**Scientist:** The target is the GpW protein from Alphaproteobacteria, and the site spans helical surfaces and an adjoining loop. The binder is a nanobody, with each chain numbered sequentially.

The target sequence is MPTETEKKQARLDQAEQALHDLLTGEQVVRVEYDGDMQEYTRTTEHRLRAYIQELKIDLGLVVKKARSRRVLF

The starting nanobody is QVQLVESGGGLVQAGGSLRLSCAASGFTFSTYLSAWYRQAPGKEREWVAAITSSGRYPRYADSVKGRFTISRDNAKNTVYLQMNSLKPEDTAVYYCNVLDVLESGGLEEYWGQGTQVTVSA

This is the structural model for those sequences.
Amino acid sequence: MPTETEKKQARLDQAEQALHDLLTGEQVVRVEYDGDMQEYTRTTEHRLRAYIQELKIDLGLVVKKARSRRVLF
Amino acid sequence: QVQLVESGGGLVQAGGSLRLSCAASGFTFSTYLSAWYRQAPGKEREWVAAITSSGRYPRYADSVKGRFTISRDNAKNTVYLQMNSLKPEDTAVYYCNVLDVLESGGLEEYWGQGTQVTVSA
């Protein structure tokens, strides 16, 4: 049985491949997780990129940057 | 600051093998999708193979399936292309390519300088 981390890694792998397919000429790509399908086209590529970034953050592959906060008096 | 350096090209007889390497520096390699492209004289650059950032999901162009194998070693920041059963039609400059999705939602794309592969009949 795959762990939750292994499932997220598989989703990232699939999403990265789908992005590359769009960039190399595919018109429509699909990404599957938990039985659901999400379709992407060149006009919705930005949603696929956002999903990839979320997966990277969730997997700890990139660190969400801390924002500077001003202390207001 | 990001550098990609290809190596392993050369002259080989038809039926032979070569292994290309692409060493990456200046970024966290494990977050990038990597690919190989090639360009023969007078032809447009074409995709050859790609591998996801984890190294678990390789994909190939139809013209090279069963003959070429892409792999990566994220500890060494290196991607490889094992080329077997080479044909004269595989003669080209081979380019390493990496692709990352930025926090902004944009794409970062980097290319190496290329390595020549020549397959003689």

How is each design judged?

**Colleague:** Structures and binding outcomes alike are computer predictions, with nothing measured. Each design is compared with the parent sequence, the best so far, and its mutations carry forward only if it improves on that.

**Scientist:** Take L33->I in CDR1 and R59->H in CDR2. The binder's L33 rests against target E16 and H20, while R59 touches target Q17 and forms a salt bridge with D21. What happens?

**Colleague:** Predicted affinity increases, and both mutations stay. I33 retains only E16, and H59 grazes Q17 and D21. In the framework, W47 gains target T24, while Y37 loses its hydrogen bond to H20. These contacts don't readily explain the gain.

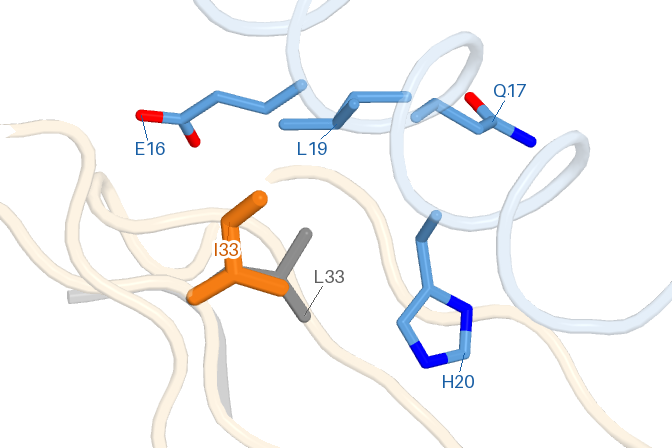
L33->I near target E16, Q17, L19 and H20, with the old side chain gray, the new one orange and target residues blue. Each close-up shows one of several predicted models, with close polar atoms joined by dashes; some don't hold up in repeat predictions, and the text doesn't count them.

**Scientist:** What about S53->I and R56->Y in CDR2? S53 hydrogen-bonds to target E16 through both backbone and side chain, and R56 forms a salt bridge with target D13.

**Colleague:** Predicted binding is greatly reduced, and no reliable pose emerges. Removing a hydroxyl and a positive charge probably leaves these acidic residues without suitable partners.

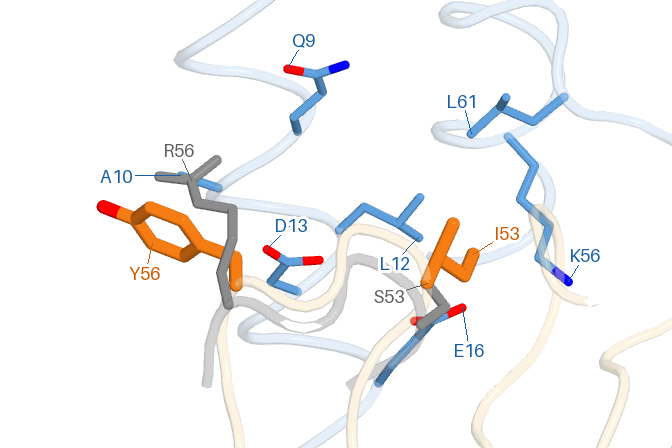
S53->I and R56->Y near target Q9, D13 and E16.

**Scientist:** In CDR3, consider D100->Q, E103->P and Y110->F. D100 pairs with the charge of target K56, E103 brushes target Q53 and K64, and Y110 has no lasting contact.

**Colleague:** Predicted binding is improved, so all three enter the parent sequence. Q100 hydrogen-bonds to K56, P103 skims Q53, and F110 still lacks a steady partner. Binder T31 loses target L61. Proline may usefully stiffen the loop, but its contribution isn't isolated.

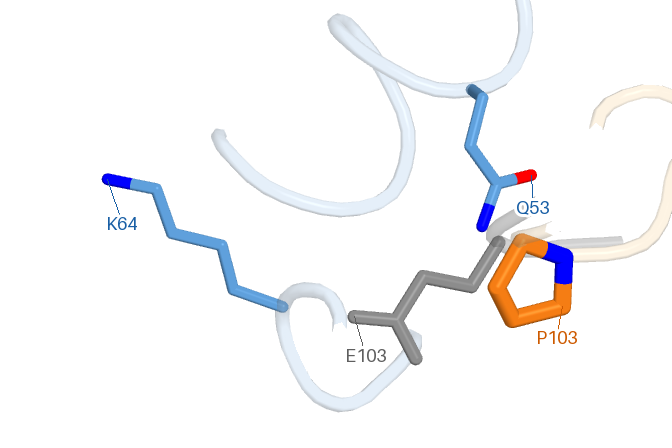
E103->P beside target Q53 and K64.

**Scientist:** And L99->K with V101->T? In CDR3, L99 just reaches target L23, while V101 lies against target R49 and I52, its backbone hydrogen-bonded to K56.

**Colleague:** Predicted binding is essentially unchanged, and neither is kept. K99 leans on L23, and T101 keeps the packing while hydrogen-bonding to target Q53 and K56. The new contacts may only repay the cost of taking polar groups out of water.

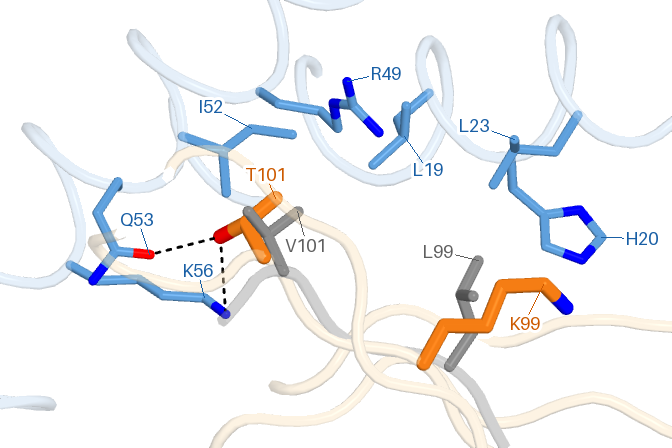
L99->K and V101->T among target L23, R49, I52, Q53 and K56.

**Scientist:** How do S104->D and E109->R fare? Neither original CDR3 residue touches the target consistently.

**Colleague:** Predicted affinity increases, and both carry forward. D104 has no stable contact and R109 only grazes target L23, but their neighbors adjust. Binder Q100 and V101 give up hydrogen bonds to target K56, while Q100 bonds to the backbone of target K64, L102 meets K65 and P103 meets V63. The benefit may be indirect, seating CDR3 against the target's loop.

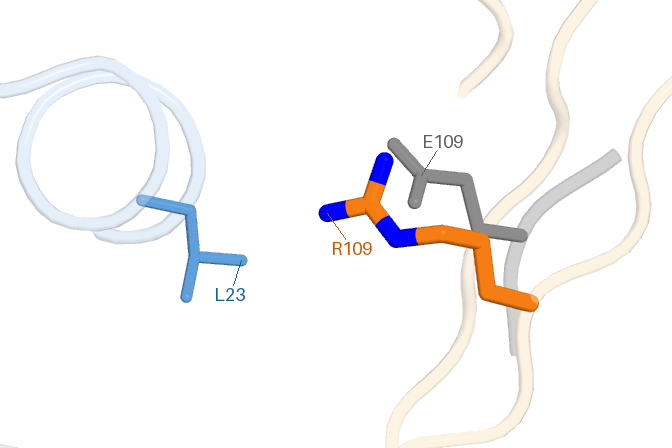
E109->R beside target L23.

**Scientist:** Now T31->S, T52->F and E108->D. T31 in CDR1 brushes target K56 and V62, and T52 in CDR2 touches and hydrogen-bonds to target D13. E108 in CDR3 lies along target K65 and bonds to the backbone of A66.

**Colleague:** Predicted affinity decreases sharply, leaving no dependable pose. A phenyl ring may crowd D13 while offering no hydroxyl, and aspartate may fall short of A66, though the effects can't be separated.

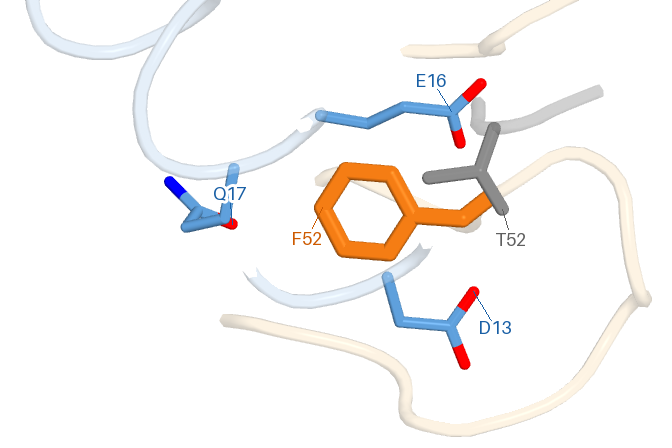
T52->F near target D13, E16 and Q17.

**Scientist:** What of I33->Y, T52->S and V101->I? I33 touches target E16, and T52 bonds to target D13. V101 sits against target R49, I52 and Q53, with a backbone hydrogen bond to Q53.

**Colleague:** There is a large decrease in predicted affinity, and the binder's placement is uncertain. Tyrosine and isoleucine may overfill their spaces, while serine lacks threonine's methyl group. Any of them could be responsible.

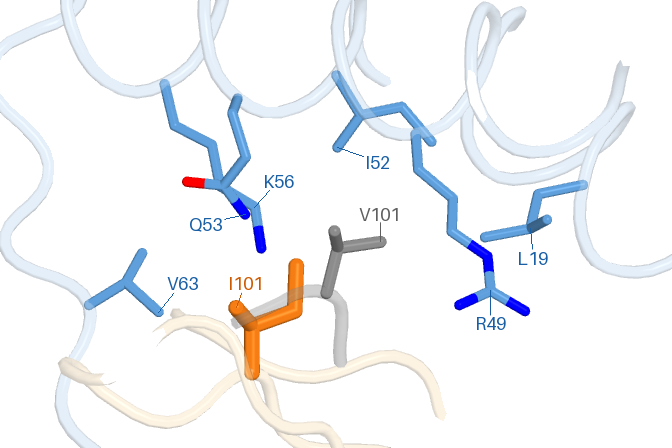
V101->I, overlaid on the earlier design's pose, near target R49, I52, Q53 and K56.

**Scientist:** Consider L102->H and P103->N in CDR3. L102 rests on target K65 and hydrogen-bonds through its backbone to Q53, while P103 touches target V63.

**Colleague:** Predicted binding is much reduced. H102 hardly reaches Q53, although N103 hydrogen-bonds to it. Binder Q100 and E108 also lose their hold on target K64 through A66. The leucine and proline probably help position CDR3 along that loop.

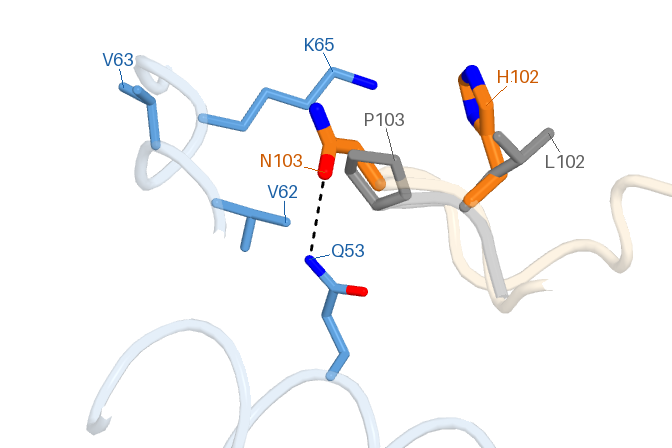
L102->H and P103->N near target Q53, V62, V63 and K65.

**Scientist:** What happens with F27->P and L107->Q? F27 in CDR1 contacts target A66, and L107 in CDR3 nestles against target L23 and R49.

**Colleague:** Predicted affinity decreases steeply, with no trustworthy pose. Glutamine may be too polar for L23 and the hydrocarbon stretch of R49, and proline could distort CDR1.

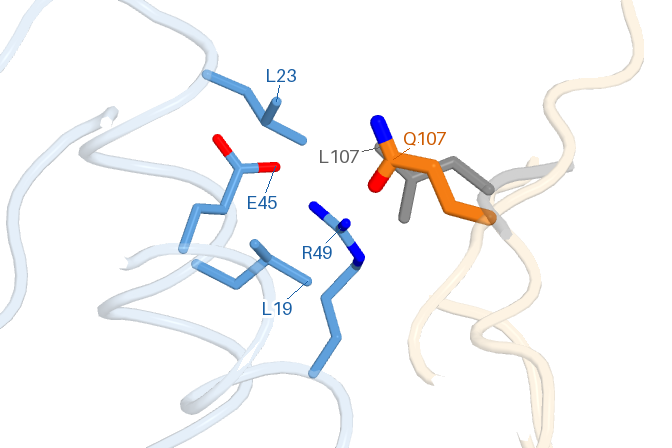
L107->Q among target L19, L23, E45 and R49.

**Scientist:** And I33->H, R56->L and L102->H? I33 contacts target E16, R56 has its salt bridge to target D13, and L102 engages target Q53 and K65.

**Colleague:** Predicted binding is greatly reduced, and the complex has no well-defined arrangement. Losing the charge pair while making two hydrophobic positions more polar is a plausible cause.

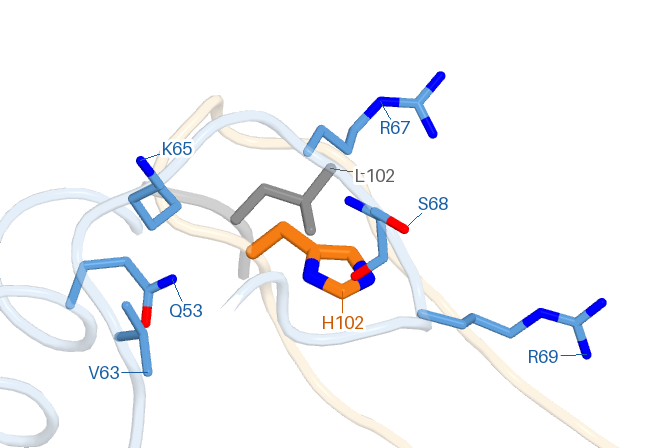
L102->H near target Q53, V63, K65 and R67.

**Scientist:** Suppose R56->F comes with L107->Y, replacing the arginine at target D13 and the leucine against target L23 and R49?

**Colleague:** Predicted affinity decreases greatly, and the pose shifts. F56 rests on target Q9, without the salt bridge. Y107 adds target L19 and a hydrogen bond to E45, but binder Q100, L102 and P103 lose their contacts with the target's loop. Those losses apparently outweigh the local gains.

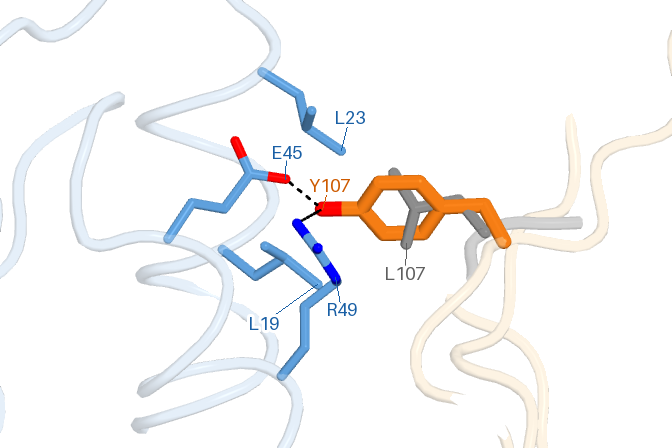
L107->Y among target L19, L23, E45 and R49.

**Scientist:** What about T52->S with L99->F? T52 both touches and hydrogen-bonds to target D13, whereas L99 only skims target L23.

**Colleague:** Predicted binding is sharply reduced, without a reliable pose. Both designs carrying S52 fare badly, suggesting that threonine's methyl matters, though the bulkier F99 could also interfere.

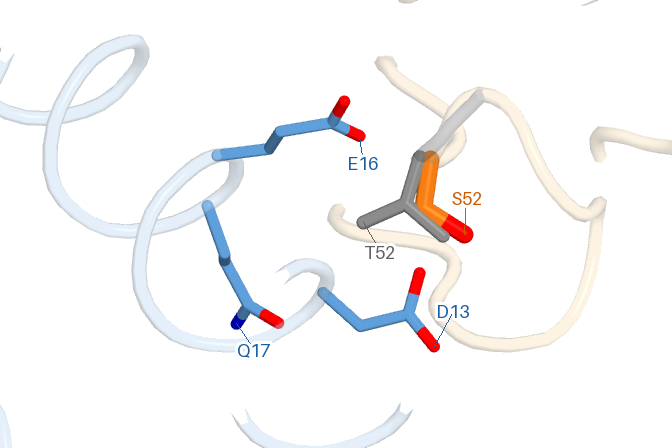
T52->S, overlaid on the earlier design's pose, near target D13, E16 and Q17.

**Scientist:** Take R56->G, P103->D and E108->D. R56 pairs with target D13, P103 touches target V63, and E108 holds target K65 and A66.

**Colleague:** Predicted affinity decreases. D103 keeps V63 and adds backbone hydrogen bonds to it and to target Q53, but G56 scarcely reaches D13 and D108 only grazes A66. Binder Q100 switches from target K64 to K56. Lost reach at positions 56 and 108 probably costs more than the new bonds supply.

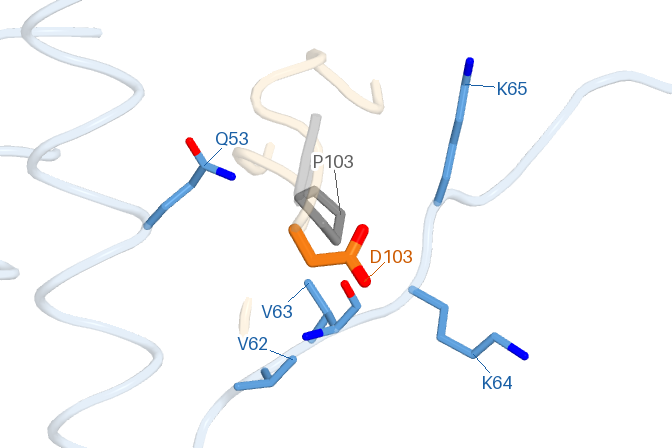
P103->D near target Q53 and V62 through K65.

**Scientist:** How about T31->A and R56->M? T31 lightly touches target K56 and V62, and R56 supplies the salt bridge to target D13.

**Colleague:** Predicted binding is reduced. A31 brushes K56 and M56 hardly contacts D13, although binder Q100 and V101 regain hydrogen bonds to K56. Methionine is long but neutral, which suggests that arginine's charge is what counts.

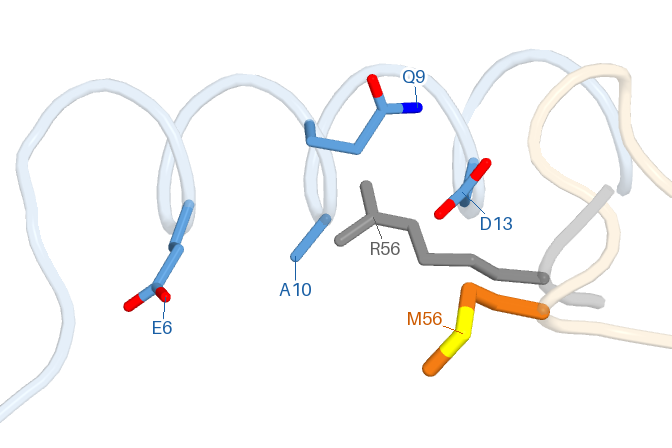
R56->M near target E6, Q9, A10 and D13.

**Scientist:** And F27->I with Y57->K? F27 lies against target A66, and Y57 in CDR2 against target D13.

**Colleague:** Predicted affinity increases, and both join the parent sequence. I27 only grazes A66, while K57 keeps D13 and adds packing and a hydrogen bond with target Q17. Binder T52 gains target E16, and F110 gains target R67. A flexible, positive side chain plausibly suits this acidic helix, though I27 may contribute too.

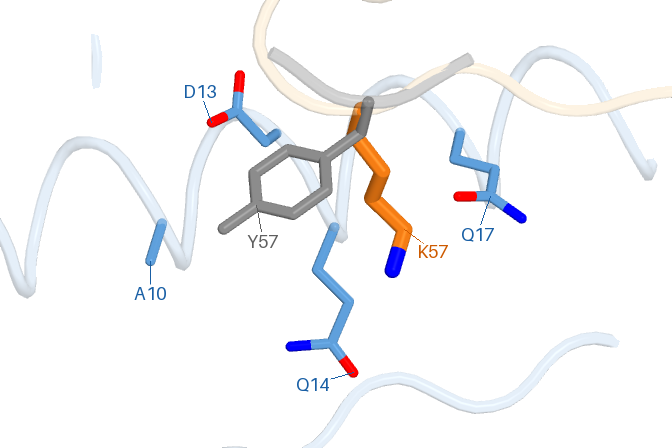
Y57->K near target A10, D13, Q14 and Q17.

**Scientist:** Consider A50->N and E108->L. A50 in CDR2 touches target H20. E108 lies against target K65 and A66, hydrogen-bonding to the latter's backbone.

**Colleague:** This design's predicted binding is reduced. N50 hydrogen-bonds to target Q17 and H20, but binder K57 loses its bond to Q17. L108 has no lasting contact, and binder Q100 and L102 release target K64 and K65. Leucine cannot replace glutamate's hydrogen bond, which may loosen this stretch.

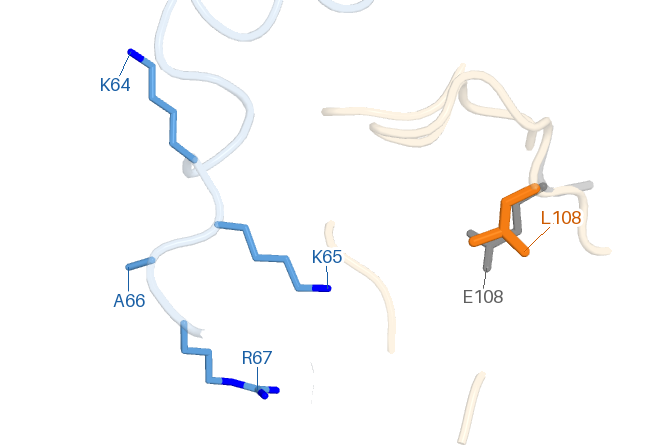
E108->L beside target K64 through R67.

**Scientist:** What do L107->Y and F110->W do? L107 contacts target L23 and R49, and F110 now rests on target A66 and R67.

**Colleague:** Predicted affinity decreases. Y107 keeps both partners, adding target L19 and a hydrogen bond to E45, while W110 loses steady contact. Tryptophan may fit poorly against the loop, though tyrosine could carry its own cost.

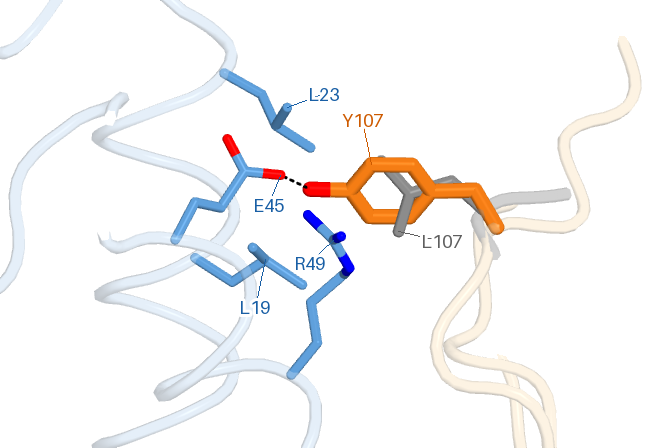
L107->Y beside target L19, L23, E45 and R49.

**Scientist:** And K57->R with F110->Y? K57 touches target D13 and hydrogen-bonds to Q17, while F110 covers target A66 and R67.

**Colleague:** Predicted binding is about unchanged, so the parent sequence stands. R57 preserves lysine's contacts and adds target Q14, whereas Y110 keeps only A66. Both conservative swaps may be tolerated, or their effects may cancel.

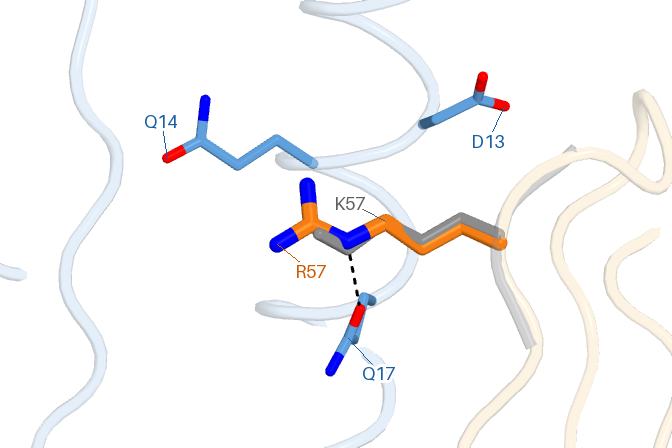
K57->R near target D13, Q14 and Q17.

**Scientist:** What about S54->R, V101->Y and L102->Y? S54 in CDR2 hydrogen-bonds to target D13. V101 fits against target R49, I52 and Q53, and L102 engages target Q53 and K65.

**Colleague:** Predicted binding is greatly reduced, and no convincing pose remains. All three side chains grow, so crowding is a likely cause.

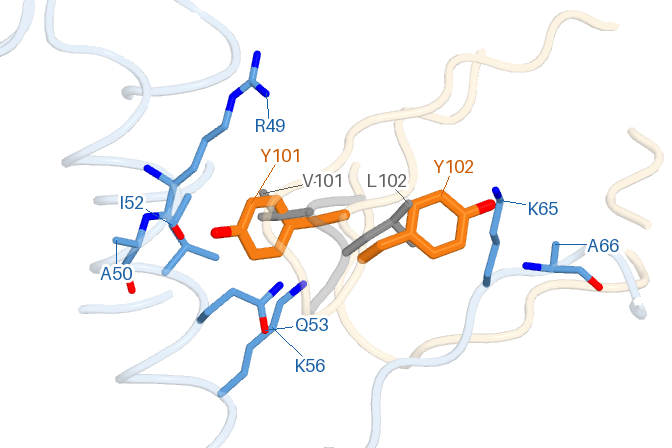
V101->Y and L102->Y, overlaid on the earlier design's pose, near target R49, I52, Q53 and K65.

**Scientist:** Which design is best overall?

**Colleague:** The one combining F27->I, L33->I, Y57->K, R59->H, D100->Q, E103->P, S104->D, E109->R and Y110->F. Its predicted binding is far better than the starting nanobody's, and its interface is modelled with confidence.

Its sequence is QVQLVESGGGLVQAGGSLRLSCAASGITFSTYISAWYRQAPGKEREWVAAITSSGRKPHYADSVKGRFTISRDNAKNTVYLQMNSLKPEDTAVYYCNVLQVLPDGGLERFWGQGTQVTVSA

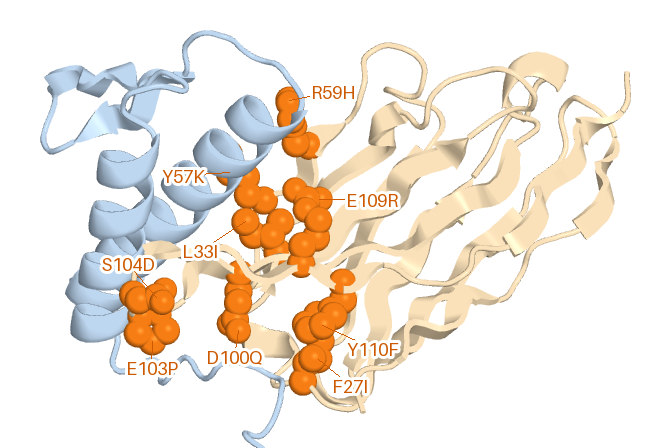
The final complex, with the target pale blue, the binder pale orange and side chains that differ from the start as orange spheres.

**Scientist:** So what does this target want from a binder?

**Colleague:** Along the helix bearing target D13, E16, Q17 and D21, the predictions favor a polar CDR2. That means small hydroxyl side chains at T52, S53 and S54, arginine at 56 for the salt bridge, and lysine or arginine at 57. In the final complex, binder H59 hydrogen-bonds to Q17 and D21, I33 rests on E16, and Y37, W47 and A50 surround target H20.

In CDR3, they favor modestly sized hydrophobic side chains, with V101 against target R49, I52 and Q53, and L107 against target L23 and R49. Binder L102, P103 and F110 line the target's loop from V63 to R67, while Q100 and E108 have the length and polarity to hydrogen-bond to its backbone.

The predictions disfavor removing the charge at binder 56, replacing T52 or E108, and putting large rings at 33, 101, 102 or 107. Since the mutations come in groups, these preferences are inferences. Extra local hydrogen bonds repeatedly fail to raise predicted affinity when the design also gives up the D13 salt bridge or its hold on the target's loop.